Researcher: The target is the 3-aminoacrylate deaminase RutC from Acinetobacter baylyi: MPKEIILPEGTPPPLAPYVPATKADNIVYVSGILPLDENNDVVHVGDAAAQTRHVLETIKHILSNAGGSLKDVTFNHIFLRDWADYPAINQVYAEYFPEERPARYCVQVGLVKPDALIEIASVAHV

The starting antibody Fv, numbered sequentially along each chain, is: VH: QVQLVQSGAEVKKPGASVKVSCKASGYTFTKYYMHWVRQAPGQGLEWMGYIQPKRGFLKYNEKFKGKATMTSDTSASTAYMELSSLRSDDTAVYYCARDTFESFTLAYWGQGTTVTVSS VL: DIVMTQSPSTLSASVGDRVTITCKASQSILNFLAWYQQKPGKAPKLLISDASNLQSGVPSRFSGSGSGTEFTLTISSLQPDDFATYFCQQGYIDNSTFGQGTKLEIK

A model of the two together, with the target as the first chain:
Amino acid sequence: MPKEIILPEGTPPPLAPYVPATKADNIVYVSGILPLDENNDVVHVGDAAAQTRHVLETIKHILSNAGGSLKDVTFNHIFLRDWADYPAINQVYAEYFPEERPARYCVQVGLVKPDALIEIASVAHV
Amino acid sequence: QVQLVQSGAEVKKPGASVKVSCKASGYTFTKYYMHWVRQAPGQGLEWMGYIQPKRGFLKYNEKFKGKATMTSDTSASTAYMELSSLRSDDTAVYYCARDTFESFTLAYWGQGTTVTVSS
Amino acid sequence: DIVMTQSPSTLSASVGDRVTITCKASQSILNFLAWYQQKPGKAPKLLISDASNLQSGVPSRFSGSGSGTEFTLTISSLQPDDFATYFCQQGYIDNSTFGQGTKLEIK
């Protein structure tokens, strides 16, 4: 199956060579999503829970443009800046994945935006 | 072993301020949020808010905005909570408490600091 | 604010009794619920996290259950050391709240 680009209406210009997601066959690959507004500025600076909520709402929106929802997610790649924020990030994550949870990993990394505390990349089967 | 040791009891007059300290030991201070909890005499527990010590990020229970100011000194592994414009109904025991790696539950508590406001 | 309502407010029981304390949330809190024990003049002690996870060093006669809006703390066989006040807490990061407490008294 040829690759389809998933590009929701109103998506700001990318900061680097990527698209929001690609779809091939029934599989959607969502790019690493940072907590950015429509101007590509980091939102909720300092607030790991609010940033995580923003990231997951963005992923949900991208998946809806690919014919899916968070229930179709099979794998989450979780990148956090600071382990102190893990309980906050994990609590918000549990609100968005309360049942039939996807596989995941969570690792501490540096992120391309200094004020970003969290980045998530999702794989979904629609 | 995790320990949270708070400053001693305080007696204040209405209109004064008080600053309670909470010295942490037995863990890396910047790796956990620090919470503050109030208990008025004969009453239940009230969550006041938390500080993320590494960034200084604060979340206050709305009830205590303008009354409480939380800070920390990472070089001293110490959290502080200051109460301003004290009133008699600020009389309470004030606890610091640390969350866990797994969840926002308060596994470790200071011994409490009694603040008494009387004229 | 999410209101946490405990029942009963006071409970009289004898050593060896099975007791149950209930905590109701005004809206769903998933499993973000903790139980604490507090004795006079002491700081609270965490008993149970995430509705049902017994903390290390807490006797196995304590158990927690529930999800969503209704939660219970059960003590299967009451011991003298268990007479205390018990609090539930919804641990939602943005505005955590405690129940009003349940005082467990000797009959």

Where does it sit?

Modeller: On a largely helical patch. The heavy chain meets target acids D47, D82 and D85 and aromatics W83 and Y86, while the light chain covers target Q91 to E95. All structures and binding effects here are predictions, not measurements, and may be mistaken.

Researcher: Does heavy K31S with light L30V, F32M and D94E strengthen binding?

Modeller: No, predicted binding gets weaker. Light V30 shifts from target E95 to P98, light M32 loses target Q91, and light E94 gives up the salt bridge to target R53 while staying near D47. Uncompensated repulsion between the acids may contribute.

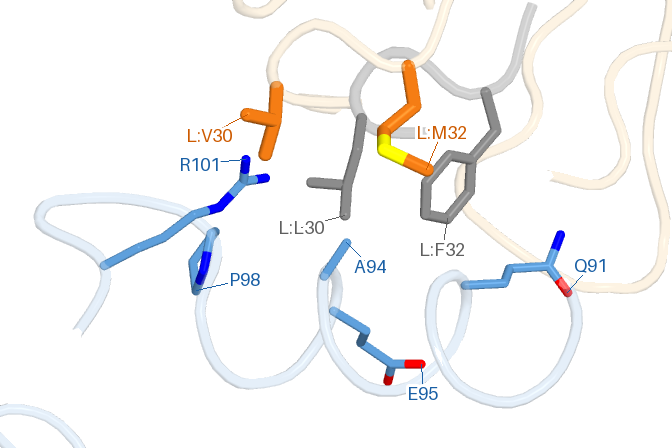
Light F32M and L30V near target Q91, A94, E95 and P98, with old side chains gray, new ones orange and target residues blue. In every panel, a dashed line is a polar contact in that particular model; the text follows the consensus of the predictions, so the two can differ.

Researcher: Does heavy K31S with light F32E, Y92F and D94E make it bind better?

Modeller: No, it is predicted to bind far worse. Light F32 and Y92 originally rest against target Q91, and an added acid near target E95 could be unfavorable, but the mutant has no reliable pose to check.

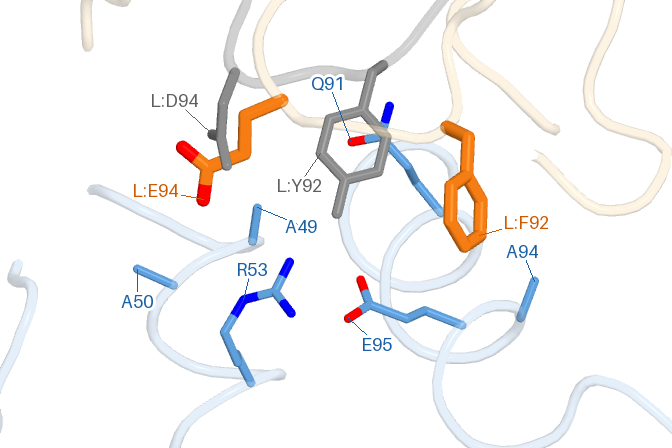
Light Y92F and D94E with target R53, Q91 and E95.

Researcher: Does the mutant with heavy Q52K, F57Y and S103I plus light Y92H bind less well than the parent sequence?

Modeller: Yes, far less well in the prediction. In the parent, heavy Q52 hydrogen-bonds to target D82, and both replaced rings lie against the target. The mutant's placement is too uncertain to identify a cause.

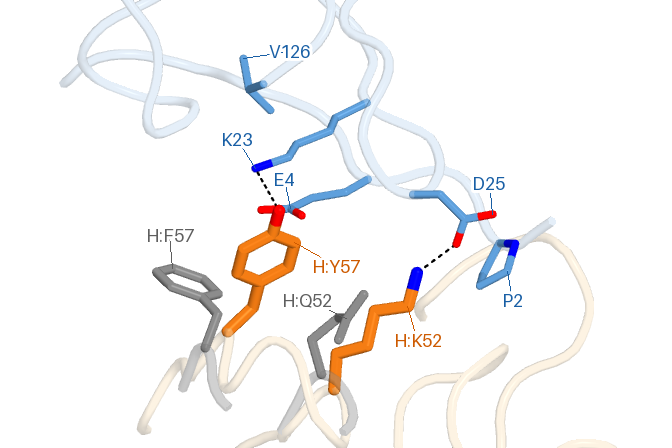
Heavy F57Y and Q52K near target E4, K23 and D25, with the parent overlaid on the new pose.

Researcher: How is binding affected by heavy F57K and E102T?

Modeller: Hardly at all, as modelled, so the parent stays. Heavy K57 replaces a ring against target G46 and D47 with a salt bridge to D47, and heavy T102 meets target Y86. Heavy Y33 and R55 lose hydrogen bonds, perhaps cancelling those gains.

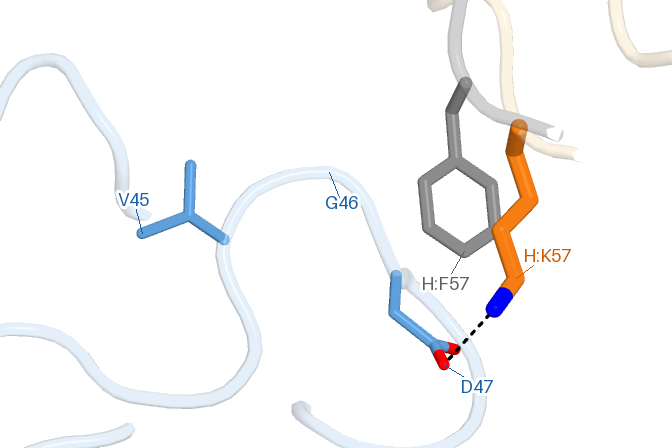
Heavy F57K beside target G46 and D47.

Researcher: Is binding lost with heavy Q52H, R55V and F101V plus light L30H?

Modeller: Yes, predicted binding declines sharply. Valine cannot reproduce heavy R55's salt bridge to target D85, and offers less surface than heavy F101 to target W83 and Y86. Either could matter, but no dependable pose emerges.

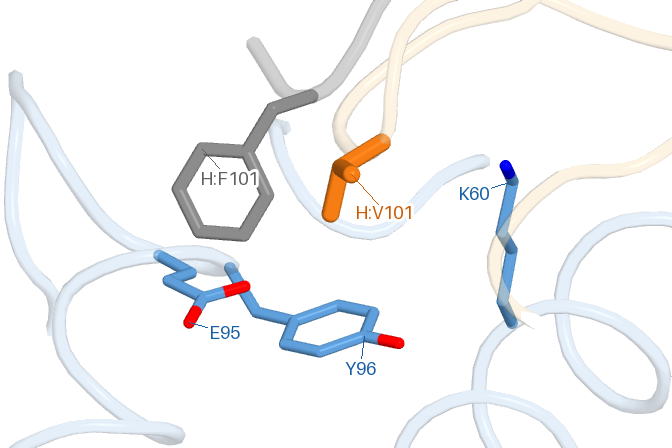
Heavy F101V near target K60, E95 and Y96, with the parent overlaid on the new pose.

Researcher: Does heavy T100G with light N31E, G91L and D94E raise, lower or preserve binding?

Modeller: It raises predicted binding, and this becomes the parent sequence. Light position 31, previously unengaged, now forms a salt bridge with target R101. Light E94 loses target R53 but also escapes the like charge of D47. Light L91 keeps the backbone hydrogen bond to target Q91, and heavy position 100 still only grazes target P87. Better charge matching is plausible, though no mutation is isolated.

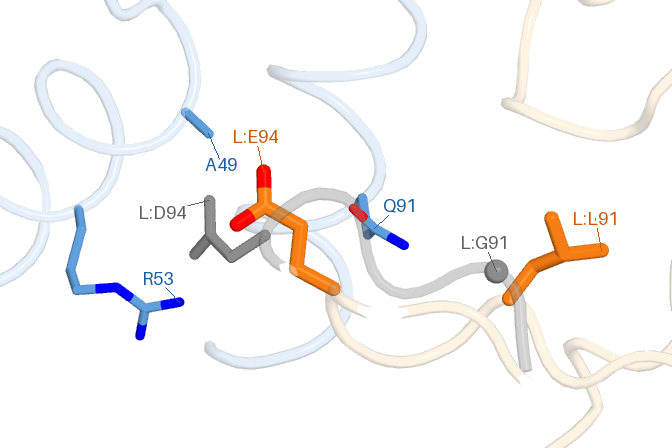
Light D94E and G91L with target A49, R53 and Q91.

Researcher: Do heavy K31L, G100T and S103N with light E31N strengthen binding?

Modeller: No, computed binding gets much weaker. Heavy L31 and N103 gain packing against target W83 and Q91 respectively. That apparently cannot offset losing the bridge to target R101 and heavy Y33's hydrogen bond to target D85.

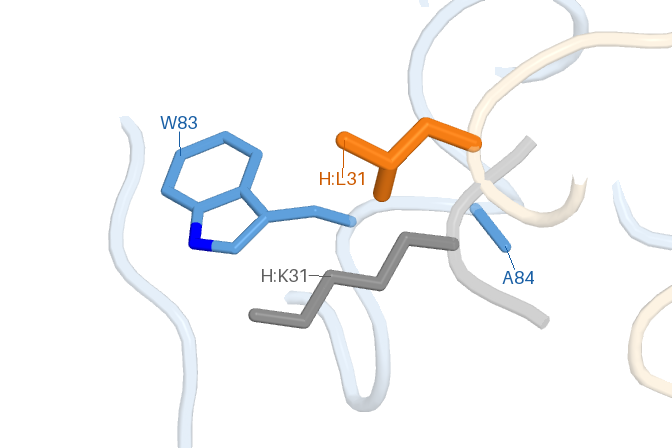
Heavy K31L beside target W83 and A84.

Researcher: Do heavy T30Y, Y33I, Q52N and S103W make it bind better?

Modeller: No, it is expected to bind far worse. Heavy Y33 covers target A84, D85 and A88, whereas isoleucine reaches only A84 and lacks a hydroxyl. Heavy K54 also loses target D82. New contacts, including heavy N52 with target D85 and heavy W103 with target N90 and A94, seem insufficient.

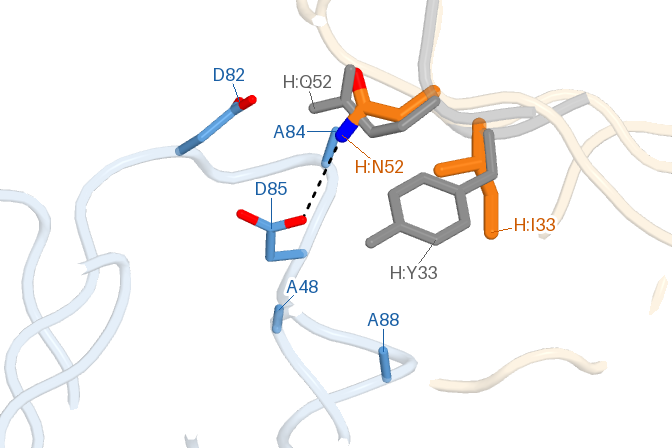
Heavy Y33I and Q52N with target D82, A84, D85 and A88.

Researcher: Does the mutant with heavy M34I and light F32M, N53T and I93S bind less well than the parent sequence?

Modeller: No, it is predicted to bind better and becomes the parent. Light M32 touches target Q91 as well as A94, perhaps through its flexibility, and light S93 restores a backbone hydrogen bond to target Q91. Heavy F104 also reaches that glutamine, suggesting a closer fit around it. The other two mutations make no lasting contact.

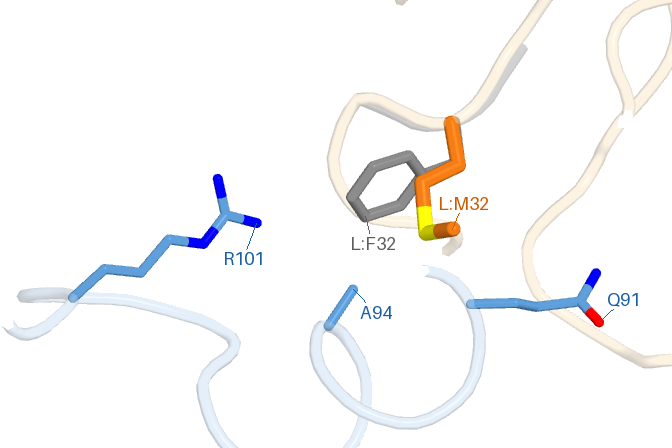
Light F32M with target Q91, A94 and R101.

Researcher: How is binding affected by heavy D99N and light Y92F?

Modeller: Positively, in the prediction, and both carry forward. Light F92 settles against target E95, which the tyrosine only brushed. Heavy N99 still grazes target P87, but shedding a negative charge may suit this acidic patch. Either could be responsible.

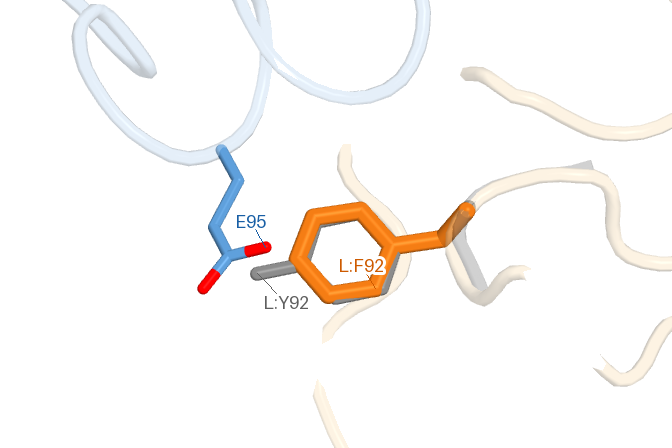
Light Y92F beside target E95.

Researcher: Is binding lost with heavy F57Y and E102K?

Modeller: Yes, modelled binding declines slightly. Heavy Y57 adds a hydrogen bond to target D47, and heavy K102 retains the contacts with target Y86 and N90. The cost may lie elsewhere, as heavy Y33 and F104 lose packing against target D85 and Q91 respectively.

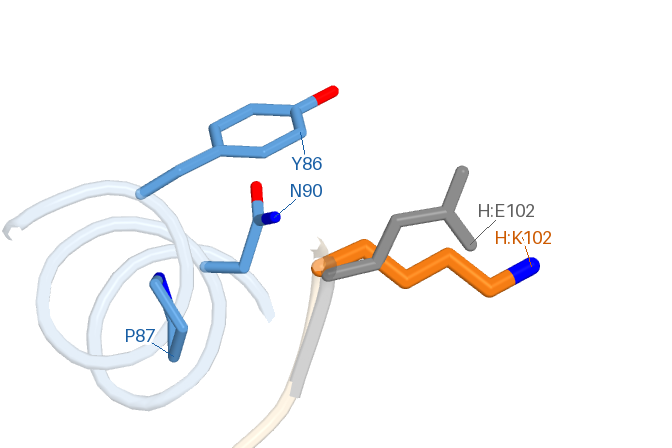
Heavy E102K with target Y86, P87 and N90.

Researcher: Do heavy K31L and R55Y raise, lower or preserve binding?

Modeller: They lower predicted binding. Heavy Y55 keeps target L117 but loses arginine's salt bridge to target D85 and hydrogen bond to the G46 backbone. Heavy K59 also parts from target D47. Heavy L31 stays peripheral, so the missing arginine is the likelier cause.

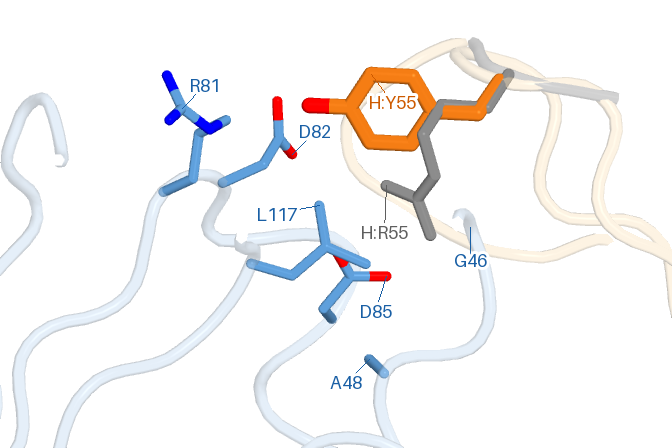
Heavy R55Y with target G46, D85 and L117.

Researcher: Do light M32T and E94Y strengthen binding?

Modeller: No, computed binding stays about the same, and the parent is kept. Light T32 lets go of target Q91 and A94, while light position 94 remains marginal. The contacts don't explain why the lost packing costs so little.

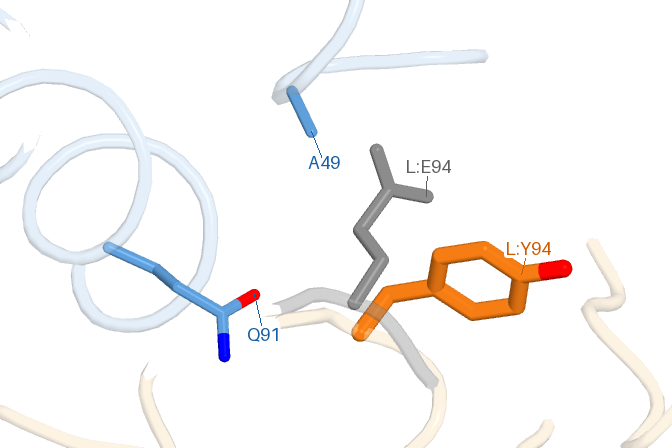
Light E94Y near target A49 and Q91.

Researcher: Do heavy Y32F, Q52N and T105S with light L30V make it bind better?

Modeller: No, predicted binding is about level, so none is kept. Heavy N52 gains a hydrogen bond to target D85, light V30 keeps target P98 but loses A94, and heavy K59 loses its bridge to target D47. These may balance, with the other two mutations scarcely involved.

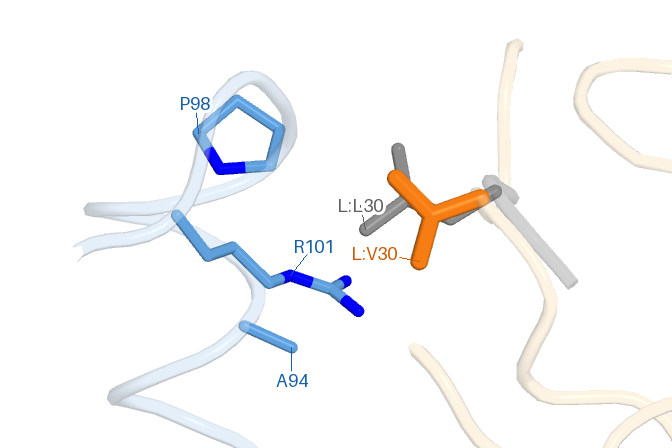
Light L30V with target A94, P98 and R101.

Researcher: Does the mutant with heavy S103T and light E31N, M32A and L91P bind less well than the parent sequence?

Modeller: Yes, slightly less well, as modelled. Light N31 loses the bridge to target R101, and the small light A32 no longer reaches target Q91 or A94. Light P91 preserves the backbone hydrogen bond to target Q91, which may limit the damage.

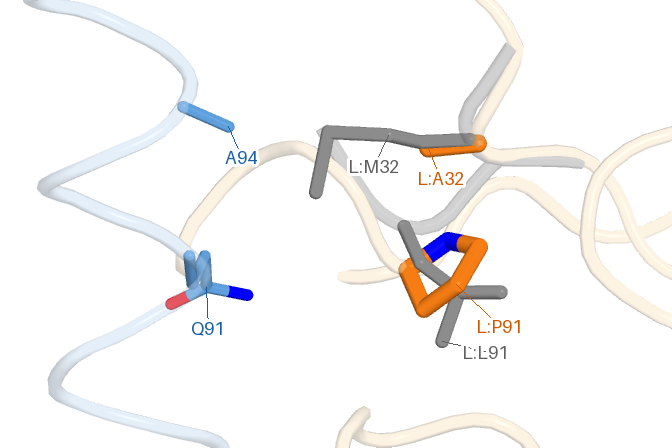
Light M32A and L91P with target Q91 and A94.

Researcher: Which design comes out best?

Modeller: The one carrying heavy M34I, D99N and T100G with light N31E, F32M, N53T, G91L, Y92F, I93S and D94E. It has a confidently modelled interface and is predicted to bind far better than the start: VH: QVQLVQSGAEVKKPGASVKVSCKASGYTFTKYYIHWVRQAPGQGLEWMGYIQPKRGFLKYNEKFKGKATMTSDTSASTAYMELSSLRSDDTAVYYCARNGFESFTLAYWGQGTTVTVSS VL: DIVMTQSPSTLSASVGDRVTITCKASQSILEMLAWYQQKPGKAPKLLISDASTLQSGVPSRFSGSGSGTEFTLTISSLQPDDFATYFCQQLFSENSTFGQGTKLEIK

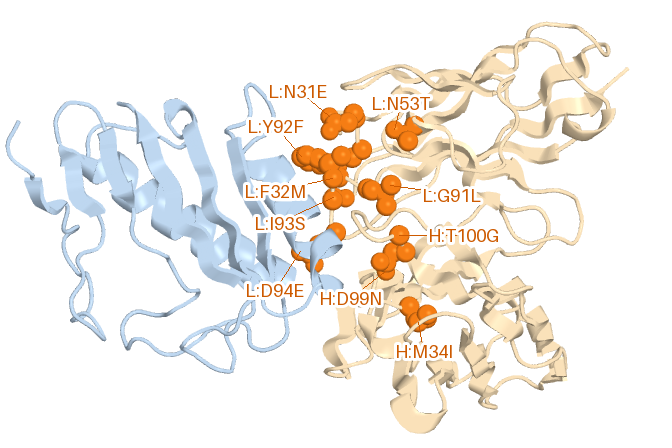
The final complex, target pale blue and binder pale orange, with side chains that differ from the start as orange spheres.

Researcher: What does this target want from a binder?

Modeller: The predictions favor complementary charges: heavy K54 and R55 facing target D82 and D85, and light E31 facing target R101. They favor aromatic packing, with heavy Y33 on target A84 and D85, heavy F101 on target W83 and Y86, heavy F104 on target P87, A88 and Q91, and light F92 on target E95. Light positions 91 and 93 hold target Q91 through their backbones, so their side chains can vary.

Heavy position 57, light position 32 and heavy K59's salt bridge appear more forgiving. The predictions argue against replacing heavy Y33 or R55, removing light E31's charge, or crowding an acid against target D47, though each inference rests on mutations made in combination.